# Fitting a minibinder to the ROK1 helicase

The surface this binder covers is mostly helical, with exposed hydrophobic side chains lying among acidic and basic ones. It belongs to the ATP-binding domain of the ATP-dependent RNA helicase ROK1 from Kluyveromyces lactis.

Target sequence: IPILLHERDMIACAPTGSGKTLAFLIPLLQQIINDKTTVGLKGLIISPTKELANQIFIECSKLANKIYLDKKRPLQVALLSKSLSSKLKNKVISEDKYDIIISTPLRLITVVQEEALNLGKVKHLIFDEADKLFDKTFVEQTDDILSSCTDPHLRKTMFSATIPSNVEEIAQTIMNDPIRV

Starting binder, 63 residues with three helices: LSSFFDDLDYTPEEYERALRRFRRRNRARRAAYRASGSPEARRRLAQTDRFFRILDGDYNPNQ

Folding the sequences together gives this model.
Amino acid sequence: IPILLHERDMIACAPTGSGKTLAFLIPLLQQIINDKTTVGLKGLIISPTKELANQIFIECSKLANKIYLDKKRPLQVALLSKSLSSKLKNKVISEDKYDIIISTPLRLITVVQEEALNLGKVKHLIFDEADKLFDKTFVEQTDDILSSCTDPHLRKTMFSATIPSNVEEIAQTIMNDPIRV
Amino acid sequence: LSSFFDDLDYTPEEYERALRRFRRRNRARRAAYRASGSPEARRRLAQTDRFFRILDGDYNPNQ
Repeated sequence: IPILLHERDMIACAPTGSGKTLAFLIPLLQQIINDKTTVGLKGLIISPTKELANQIFIECSKLANKIYLDKKRPLQVALLSKSLSSKLKNKVISEDKYDIIISTPLRLITVVQEEALNLGKVKHLIFDEADKLFDKTFVEQTDDILSSCTDPHLRKTMFSATIPSNVEEIAQTIMNDPIRV
Repeated sequence: LSSFFDDLDYTPEEYERALRRFRRRNRARRAAYRASGSPEARRRLAQTDRFFRILDGDYNPNQ
């Protein structure tokens, strides 16, 4: 029974602007700190807009500022911008440089499909504003992102202002006995 | 409409091109999964099928 509660997924209903960013960043950072030896992308945060992704990036950067990993390597966080996408695609920046990436859906999955970023080491996938990310605009991209995170112990987290029936059914499809907050 | 593209940091032309390329590659990947027939490939196809059924109700997994 305790083993079955290990690495539980989470779905949380939280209003926009409720300070929810810390609620998902602290567990993510703790998970990364607990496995200091793995190099490469371990945390992935998906947000429906650049503005929301940037707000998350700012808060994550503040928390990560004093965190060091194996061999005193500082924890590296990035917002996946148009510029960073180009640097990854042309190999100016290594795909293993960042521990956490925050991105909008199409920008992320494009670099993955171009083999400029591998999601195989992602341990924690976070969907911010899941009611928007699993609507018709983004569902194709979000599905492909989820399928590209191939770690069998992947932890999935959804934050959403509302949990309509489609979000609930998607959570039941992809989550294993999630904690509900 | 321009607000949507600005929110994603794309011009409309860039977005349309990127979305078309994504969909082309996604179709090729799904075709490869169908050809493979492995348990993992079947699971991933079923997940996608369920997502679209949840949203549309008329999804055809054999498209």

All structures and binding effects here are model predictions, so experiments might show something different. Each variant is made from, and compared with, the best design so far, called the parent sequence.

## Aspartate 7 to arginine, glutamate 14 to lysine, tyrosine 15 to asparagine, phenylalanine 51 to tyrosine

Binder Asp7, Glu14 and Tyr15 meet target Lys50, Lys82 and Leu106 respectively, while binder Phe51 sits among target Phe134, Val139, Leu146 and Ile170. What happens when all four change?

The variant ranks far worse, with no reliable placement. Possible causes include repulsion from target Lys82 and a hydroxyl in a largely hydrophobic pocket.

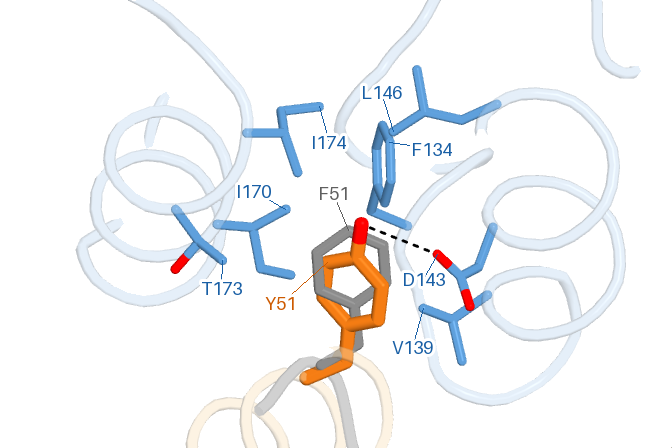
Phenylalanine 51 to tyrosine near target Phe134, Val139 and Ile170, with the old side chain gray, the new orange and target residues blue. These views use one predicted model apiece and draw its polar contacts as dashes; only those that persist from model to model count as bonds in the text.

## Arginine 25 to serine, arginine 29 to alanine, glutamine 47 to histidine, arginine 50 to threonine

Binder Arg25 and Arg29 form salt bridges with target Glu114 and Asp144; binder Gln47 and Arg50 touch target Asp143 and Thr173. Can they be replaced?

The predicted effect is strongly negative, and the binding geometry is uncertain. Removing positive charge opposite an acidic surface probably contributes.

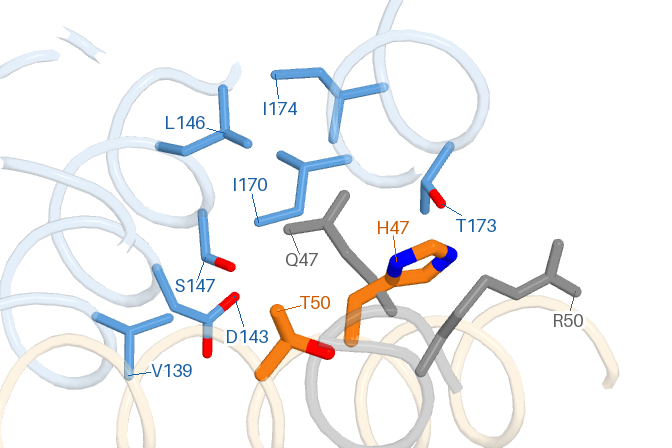
Glutamine 47 to histidine and arginine 50 to threonine, overlaid on the earlier pose near target Asp143 and Thr173.

## Phenylalanine 22 to methionine, arginine 50 to glutamine

In helix 2, binder Phe22 lies against target Leu106, Ile109, Gln113 and the Glu140 region. In helix 3, binder Arg50 touches target Thr173. How do smaller side chains fare?

The modelled interaction gets stronger, and both mutations enter the parent sequence. Binder Met22 keeps target Ile109, Glu140, Gln141 and Asp144 as neighbours, and binder Gln50 still reaches target Thr173. Flexible methionine may suit this partly polar site, though neither mutation is tested alone.

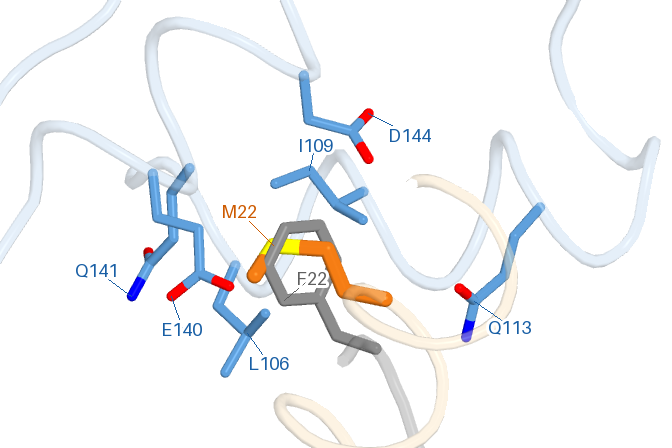
Phenylalanine 22 to methionine beside target Ile109, Glu140 and Gln141.

## Aspartate 7 to alanine, aspartate 9 to glycine, tyrosine 33 to glutamate, glutamine 50 to arginine

Binder Asp7, Asp9 and Gln50 touch target Lys50, Lys82 and Thr173 respectively; binder Tyr33 has no lasting partner. What does this combination do?

It is expected to reduce affinity. Backbone hydrogen bonds survive at binder positions 7 and 9, and binder Arg50 adds one to target Thr173. Losing the aspartate side chains near target lysines may outweigh that gain.

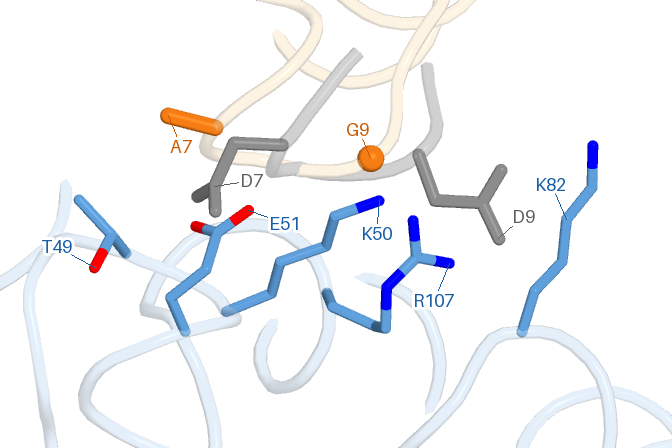
Aspartate 7 to alanine and aspartate 9 to glycine near target Lys50, Lys82 and Arg107.

## Tyrosine 10 to aspartate, methionine 22 to glutamate, threonine 48 to lysine, phenylalanine 51 to threonine

Binder Tyr10, Met22 and Phe51 cover target Leu106, Ile109 and Phe134 respectively, and binder Thr48 hydrogen-bonds to target Asp143. Will more polar residues serve?

By the model, this variant is far less likely to bind, and no dependable complex emerges. It probably strips away too much hydrophobic packing while adding negative charge near target acids.

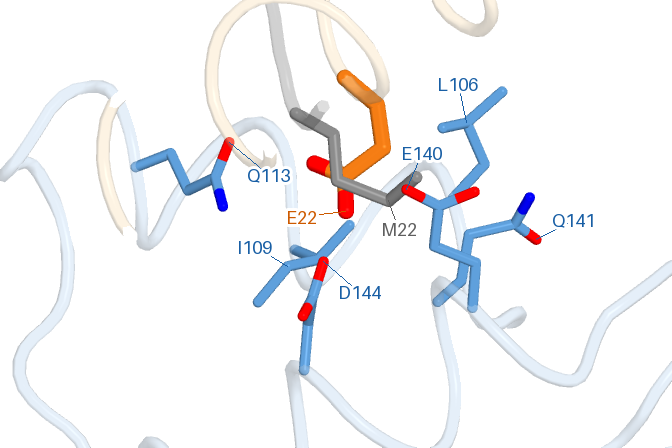
Methionine 22 to glutamate near target Ile109, Glu140 and Asp144.

## Phenylalanine 5 to tyrosine, tyrosine 10 to phenylalanine, glutamate 16 to arginine, methionine 22 to phenylalanine

Binder Phe5 and Glu16 make no regular target contact. Binder Tyr10 rests on target Leu106 and Arg107, and binder Met22 on target Ile109. How does this set compare?

It ranks worse. Both new phenylalanines keep their predecessors' partners, so local contacts do not explain the result. Helix 1 may be disturbed, since binder Phe4 leaves target Thr137 and Phe138.

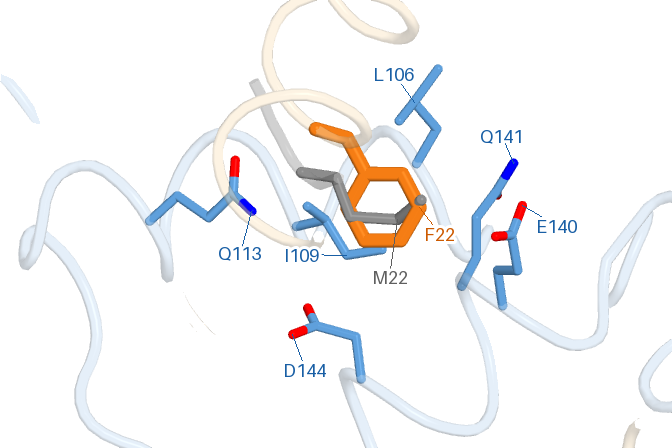
Methionine 22 to phenylalanine beside target Ile109 and Gln141.

## Methionine 22 to tyrosine, isoleucine 54 to glutamine

Binder Met22 nestles by target Ile109 and Gln141, and binder Ile54 by target Asn166, Glu169 and Ile170. Is there room for polar groups?

The modelled interaction gets much weaker, leaving no trustworthy structure. Either new group might be buried without a hydrogen-bond partner.

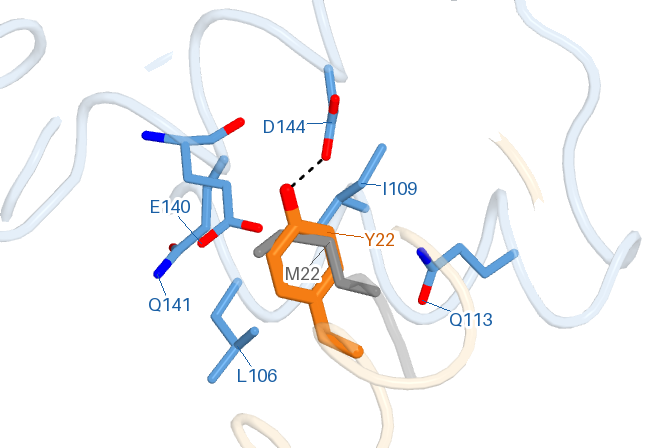
Methionine 22 to tyrosine near target Ile109, Gln141 and Asp144.

## Aspartate 7 to alanine, leucine 8 to glutamine

Binder Asp7 hydrogen-bonds to the target backbone at Lys50 and Glu51, and binder Leu8 touches target Thr104. What follows from changing this end of helix 1?

The predicted effect is negative. Binder Ala7 has no stable contact, and binder Gln8 only grazes target Lys50 and Glu51, suggesting that the helix loses an anchor.

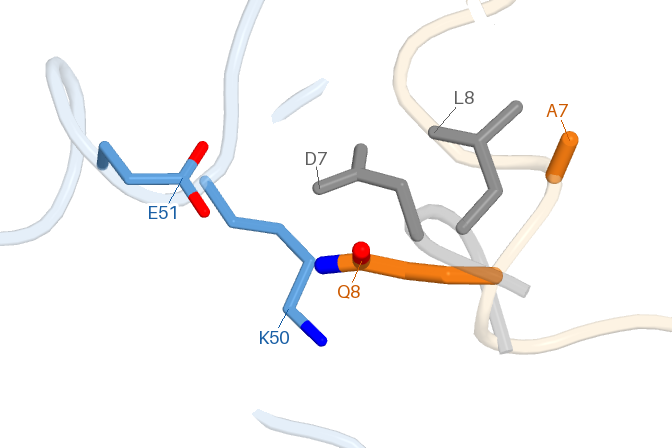
Leucine 8 to glutamine and aspartate 7 to alanine near target Lys50 and Glu51, with the old binder overlaid on the new pose.

## Asparagine 26 to arginine, threonine 48 to serine

Binder Asn26 touches target Asp144, while binder Thr48 both leans on and hydrogen-bonds to target Asp143. Do arginine and serine suit these acids?

The pair is expected to reduce affinity. Binder Arg26 gains a salt bridge to target Asp143, but binder Ser48 keeps only the hydrogen bond. The lost packing may matter, as may the hydrogen bonds that binder Asp7 gives up.

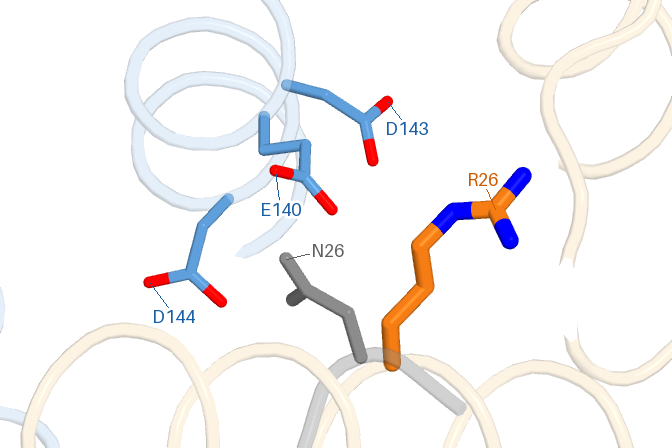
Asparagine 26 to arginine beside target Glu140, Asp143 and Asp144.

## Leucine 8 to threonine, arginine 44 to histidine, phenylalanine 52 to histidine, aspartate 58 to glutamine

Binder Leu8 and Phe52 contact target Thr104 and Val139; binder Arg44 and Asp58 merely brush the surface. How does the complex respond?

The variant ranks worse, and the binder shifts. None of the new residues holds a contact, so lost hydrophobic packing is a plausible cause.

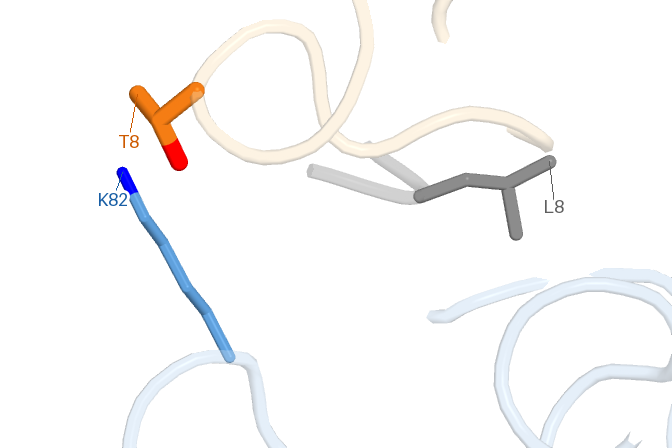
Leucine 8 to threonine near target Lys82, with the old binder overlaid on the new pose.

## Phenylalanine 4 to alanine, aspartate 7 to alanine, asparagine 26 to arginine, phenylalanine 52 to methionine

Binder Phe4 covers target Thr137 and Phe138. Binder Asp7, Asn26 and Phe52 meet target Lys50, Asp144 and Val139 respectively. What comes of changing all three helices?

Binding becomes far less likely, by the model, which cannot place the binder reliably. The alanines may leave helix 1 with too little grip.

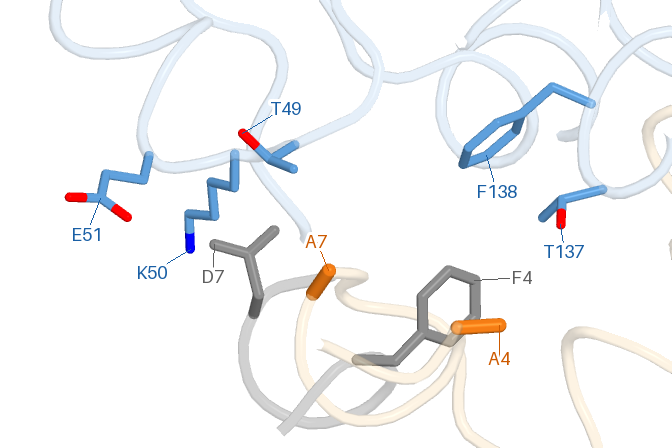
Aspartate 7 to alanine and phenylalanine 4 to alanine, overlaid on the earlier pose near target Lys50 and Phe138.

## Alanine 18 to isoleucine, arginine 21 to tryptophan

Binder Ala18 sits against target Leu106, and binder Arg21 pairs with target Glu114. What does hydrophobic bulk do here?

The predicted effect is large and negative. Binder Ile18 adds contact with target Thr110 and binder Trp21 touches target Gln113, but the salt bridge disappears and the binder moves. Crowding, lost charge pairing or both could be responsible.

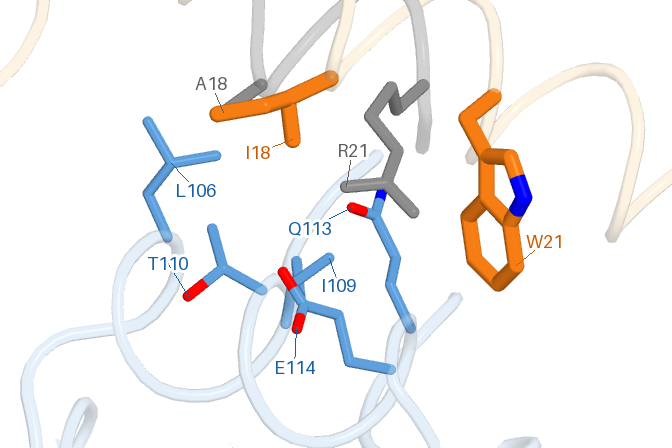
Alanine 18 to isoleucine and arginine 21 to tryptophan near target Leu106, Gln113 and Glu114.

## Glutamate 14 to aspartate, tyrosine 15 to histidine, leucine 55 to phenylalanine, aspartate 58 to threonine

Binder Glu14 pairs with target Lys82, and binder Tyr15 hydrogen-bonds to target Gln141. Binder Leu55 touches target Val139, and binder Asp58 skims target Lys136. How do the replacements rank?

They rank far worse. Binder Phe55 spreads onto target Phe134 and Ile170, but the salt bridge and hydrogen bond vanish, perhaps because the shorter side chains cannot reach.

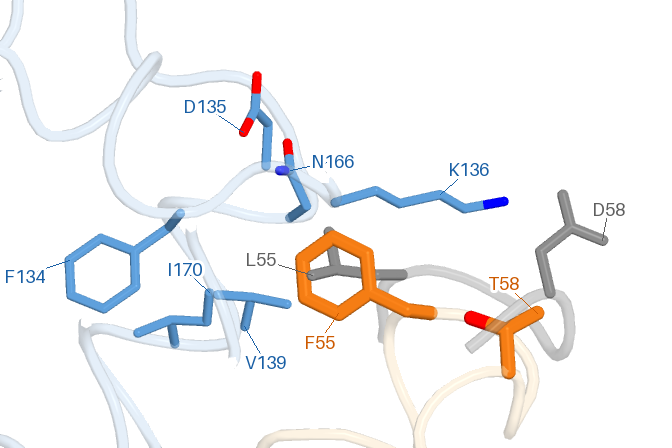
Leucine 55 to phenylalanine and aspartate 58 to threonine near target Phe134, Lys136 and Val139.

## Leucine 8 to alanine, alanine 18 to glutamate, leucine 19 to asparagine, leucine 55 to tyrosine

Binder Ala18 and Leu19 share target Leu106, while binder Leu8 and Leu55 meet target Thr104 and Val139. Can other chemistry replace these nonpolar contacts?

The modelled interaction weakens. Binder Glu18, Asn19 and Tyr55 hydrogen-bond to target Gln113, Gln141 and the Phe134 backbone respectively, apparently without making up for the lost leucine packing.

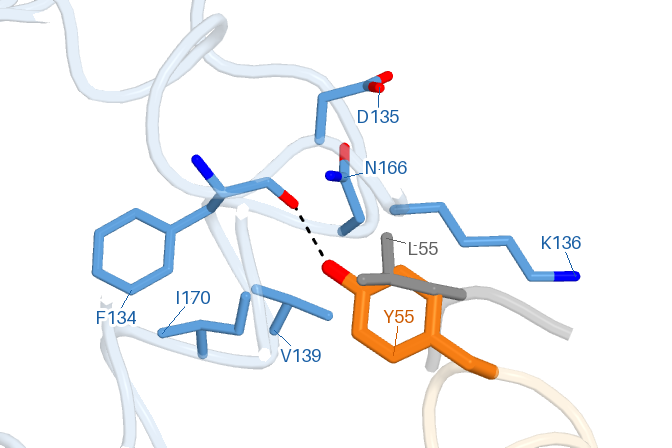
Leucine 55 to tyrosine beside target Phe134, Lys136 and Val139.

## Tyrosine 15 to glutamine, arginine 23 to phenylalanine

Binder Tyr15 spans target Leu106 and Gln141, and binder Arg23 forms a salt bridge with target Glu140. What if both change?

Affinity is expected to fall sharply, and no clear arrangement is predicted. Losing ring packing and a charge pair together may unseat helix 2.

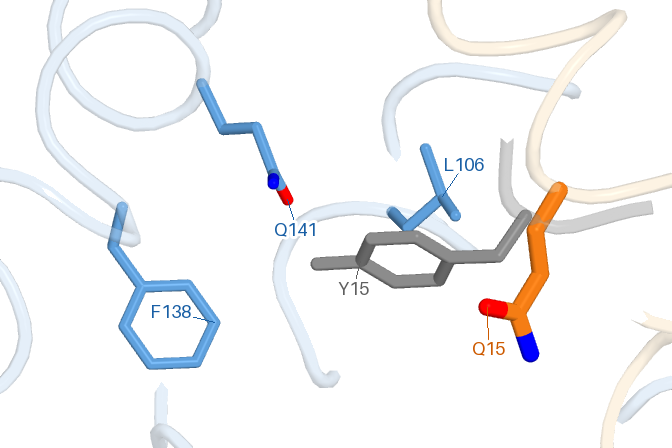
Tyrosine 15 to glutamine near target Leu106, Phe138 and Gln141.

## Asparagine 26 to arginine, phenylalanine 51 to isoleucine, phenylalanine 52 to methionine, leucine 55 to alanine

Binder Asn26 borders target Asp144, while binder Phe51, Phe52 and Leu55 cluster around target Val139. How does added charge combine with a slimmer helix 3?

The predicted effect is positive, and all four mutations join the parent sequence. Binder Arg26 forms a salt bridge with target Asp143 and hydrogen-bonds to the backbone of target Glu140. Binder Ile51 contacts target Phe134, Ile170 and Ile174, while binder Met52 and Ala55 stay on target Val139.

Binder Arg26 and Met52 also appear in variants that rank worse, so context seems to matter. A smaller but still nonpolar face may help the arginine settle against the target.

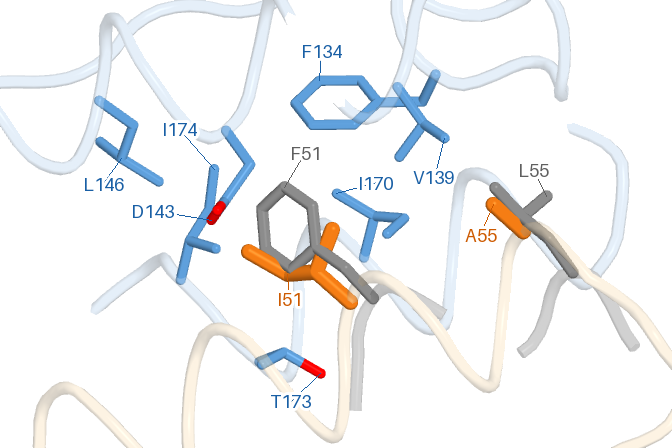
Phenylalanine 51 to isoleucine and leucine 55 to alanine near target Phe134, Val139 and Ile170.

## Tyrosine 10 to arginine, arginine 26 to leucine

Binder Tyr10 lies on target Leu106 and Arg107, and binder Arg26 pairs with target Asp143. Can the charge move to the loop?

The modelled interaction becomes much weaker. Binder Arg10 finds target Glu114 but abandons the ring's partners, and binder Leu26 scarcely reaches the acidic patch. Either loss could contribute.

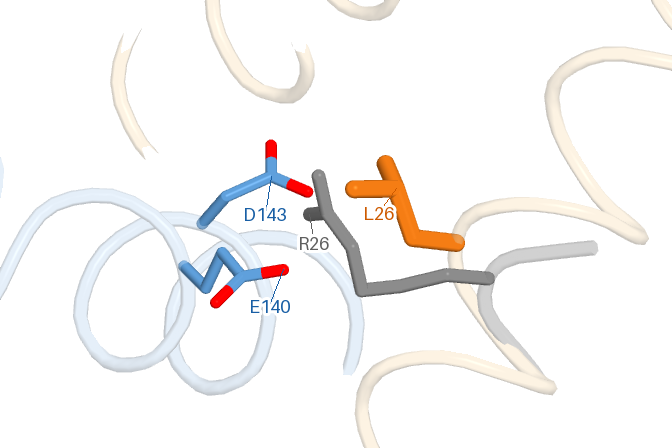
Arginine 26 to leucine near target Glu140 and Asp143, with the old binder overlaid on the new pose.

## Tyrosine 10 to phenylalanine, alanine 55 to serine

Binder Tyr10 covers target Leu106 and Arg107, and binder Ala55 touches target Val139. What if one loses a hydroxyl and the other gains one?

The predicted effect is roughly neutral, so the parent sequence stays. Binder Phe10 adds contact with target Thr110, and binder Ser55 hydrogen-bonds to the backbone of target Phe134. These gains may be offset by binder Arg26 losing its salt bridge and hydrogen bond.

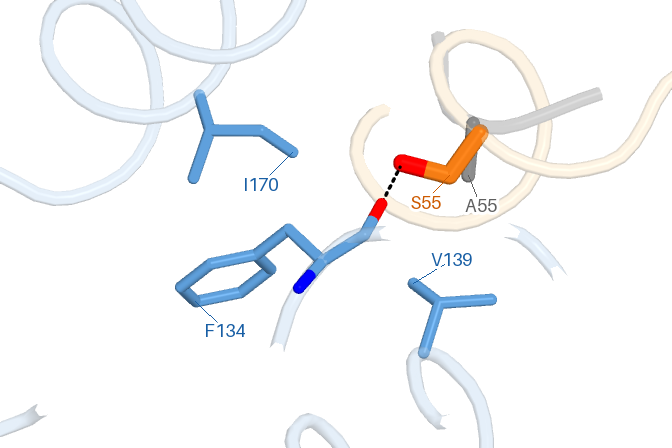
Alanine 55 to serine beside target Phe134, Val139 and Ile170.

## The resulting design and what the target wants

The best design ranks far better than the start and has a confidently predicted interface. It carries phenylalanine 22 to methionine, asparagine 26 to arginine, arginine 50 to glutamine, phenylalanine 51 to isoleucine, phenylalanine 52 to methionine and leucine 55 to alanine.

Final sequence: LSSFFDDLDYTPEEYERALRRMRRRRRARRAAYRASGSPEARRRLAQTDQIMRIADGDYNPNQ

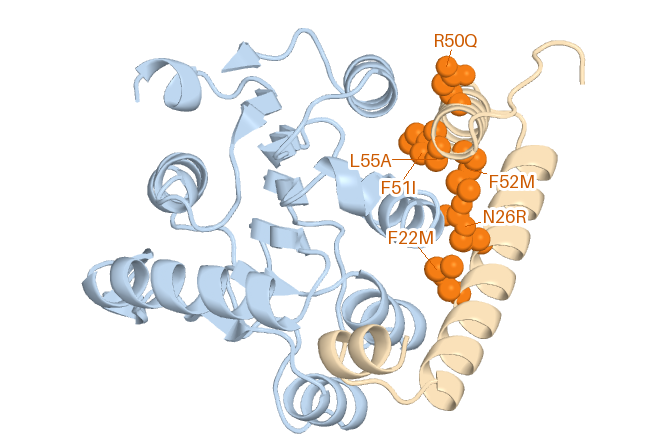
The final complex, with the target pale blue, the binder pale orange and side chains that differ from the start as orange spheres.

Because mutations come in groups, individual preferences are inferences. The predictions favor nonpolar side chains at binder positions 51, 52 and 54, with a small residue at 55, facing target Phe134, Val139 and Ile170. They also favor methionine at binder position 22, surrounded by arginines at 21, 23, 25, 26 and 29 that meet target Glu114, Glu140, Asp143 and Asp144.

Toward the binder's N-terminus, the predictions favor keeping Phe4, Asp7, Leu8, Glu14 and Tyr15, an aromatic ring at 10 and a small residue at 18. They disfavor removing arginines opposite the acidic patch, trimming helix 1, and broadly trading hydrophobic packing for polar groups, even when new hydrogen bonds appear.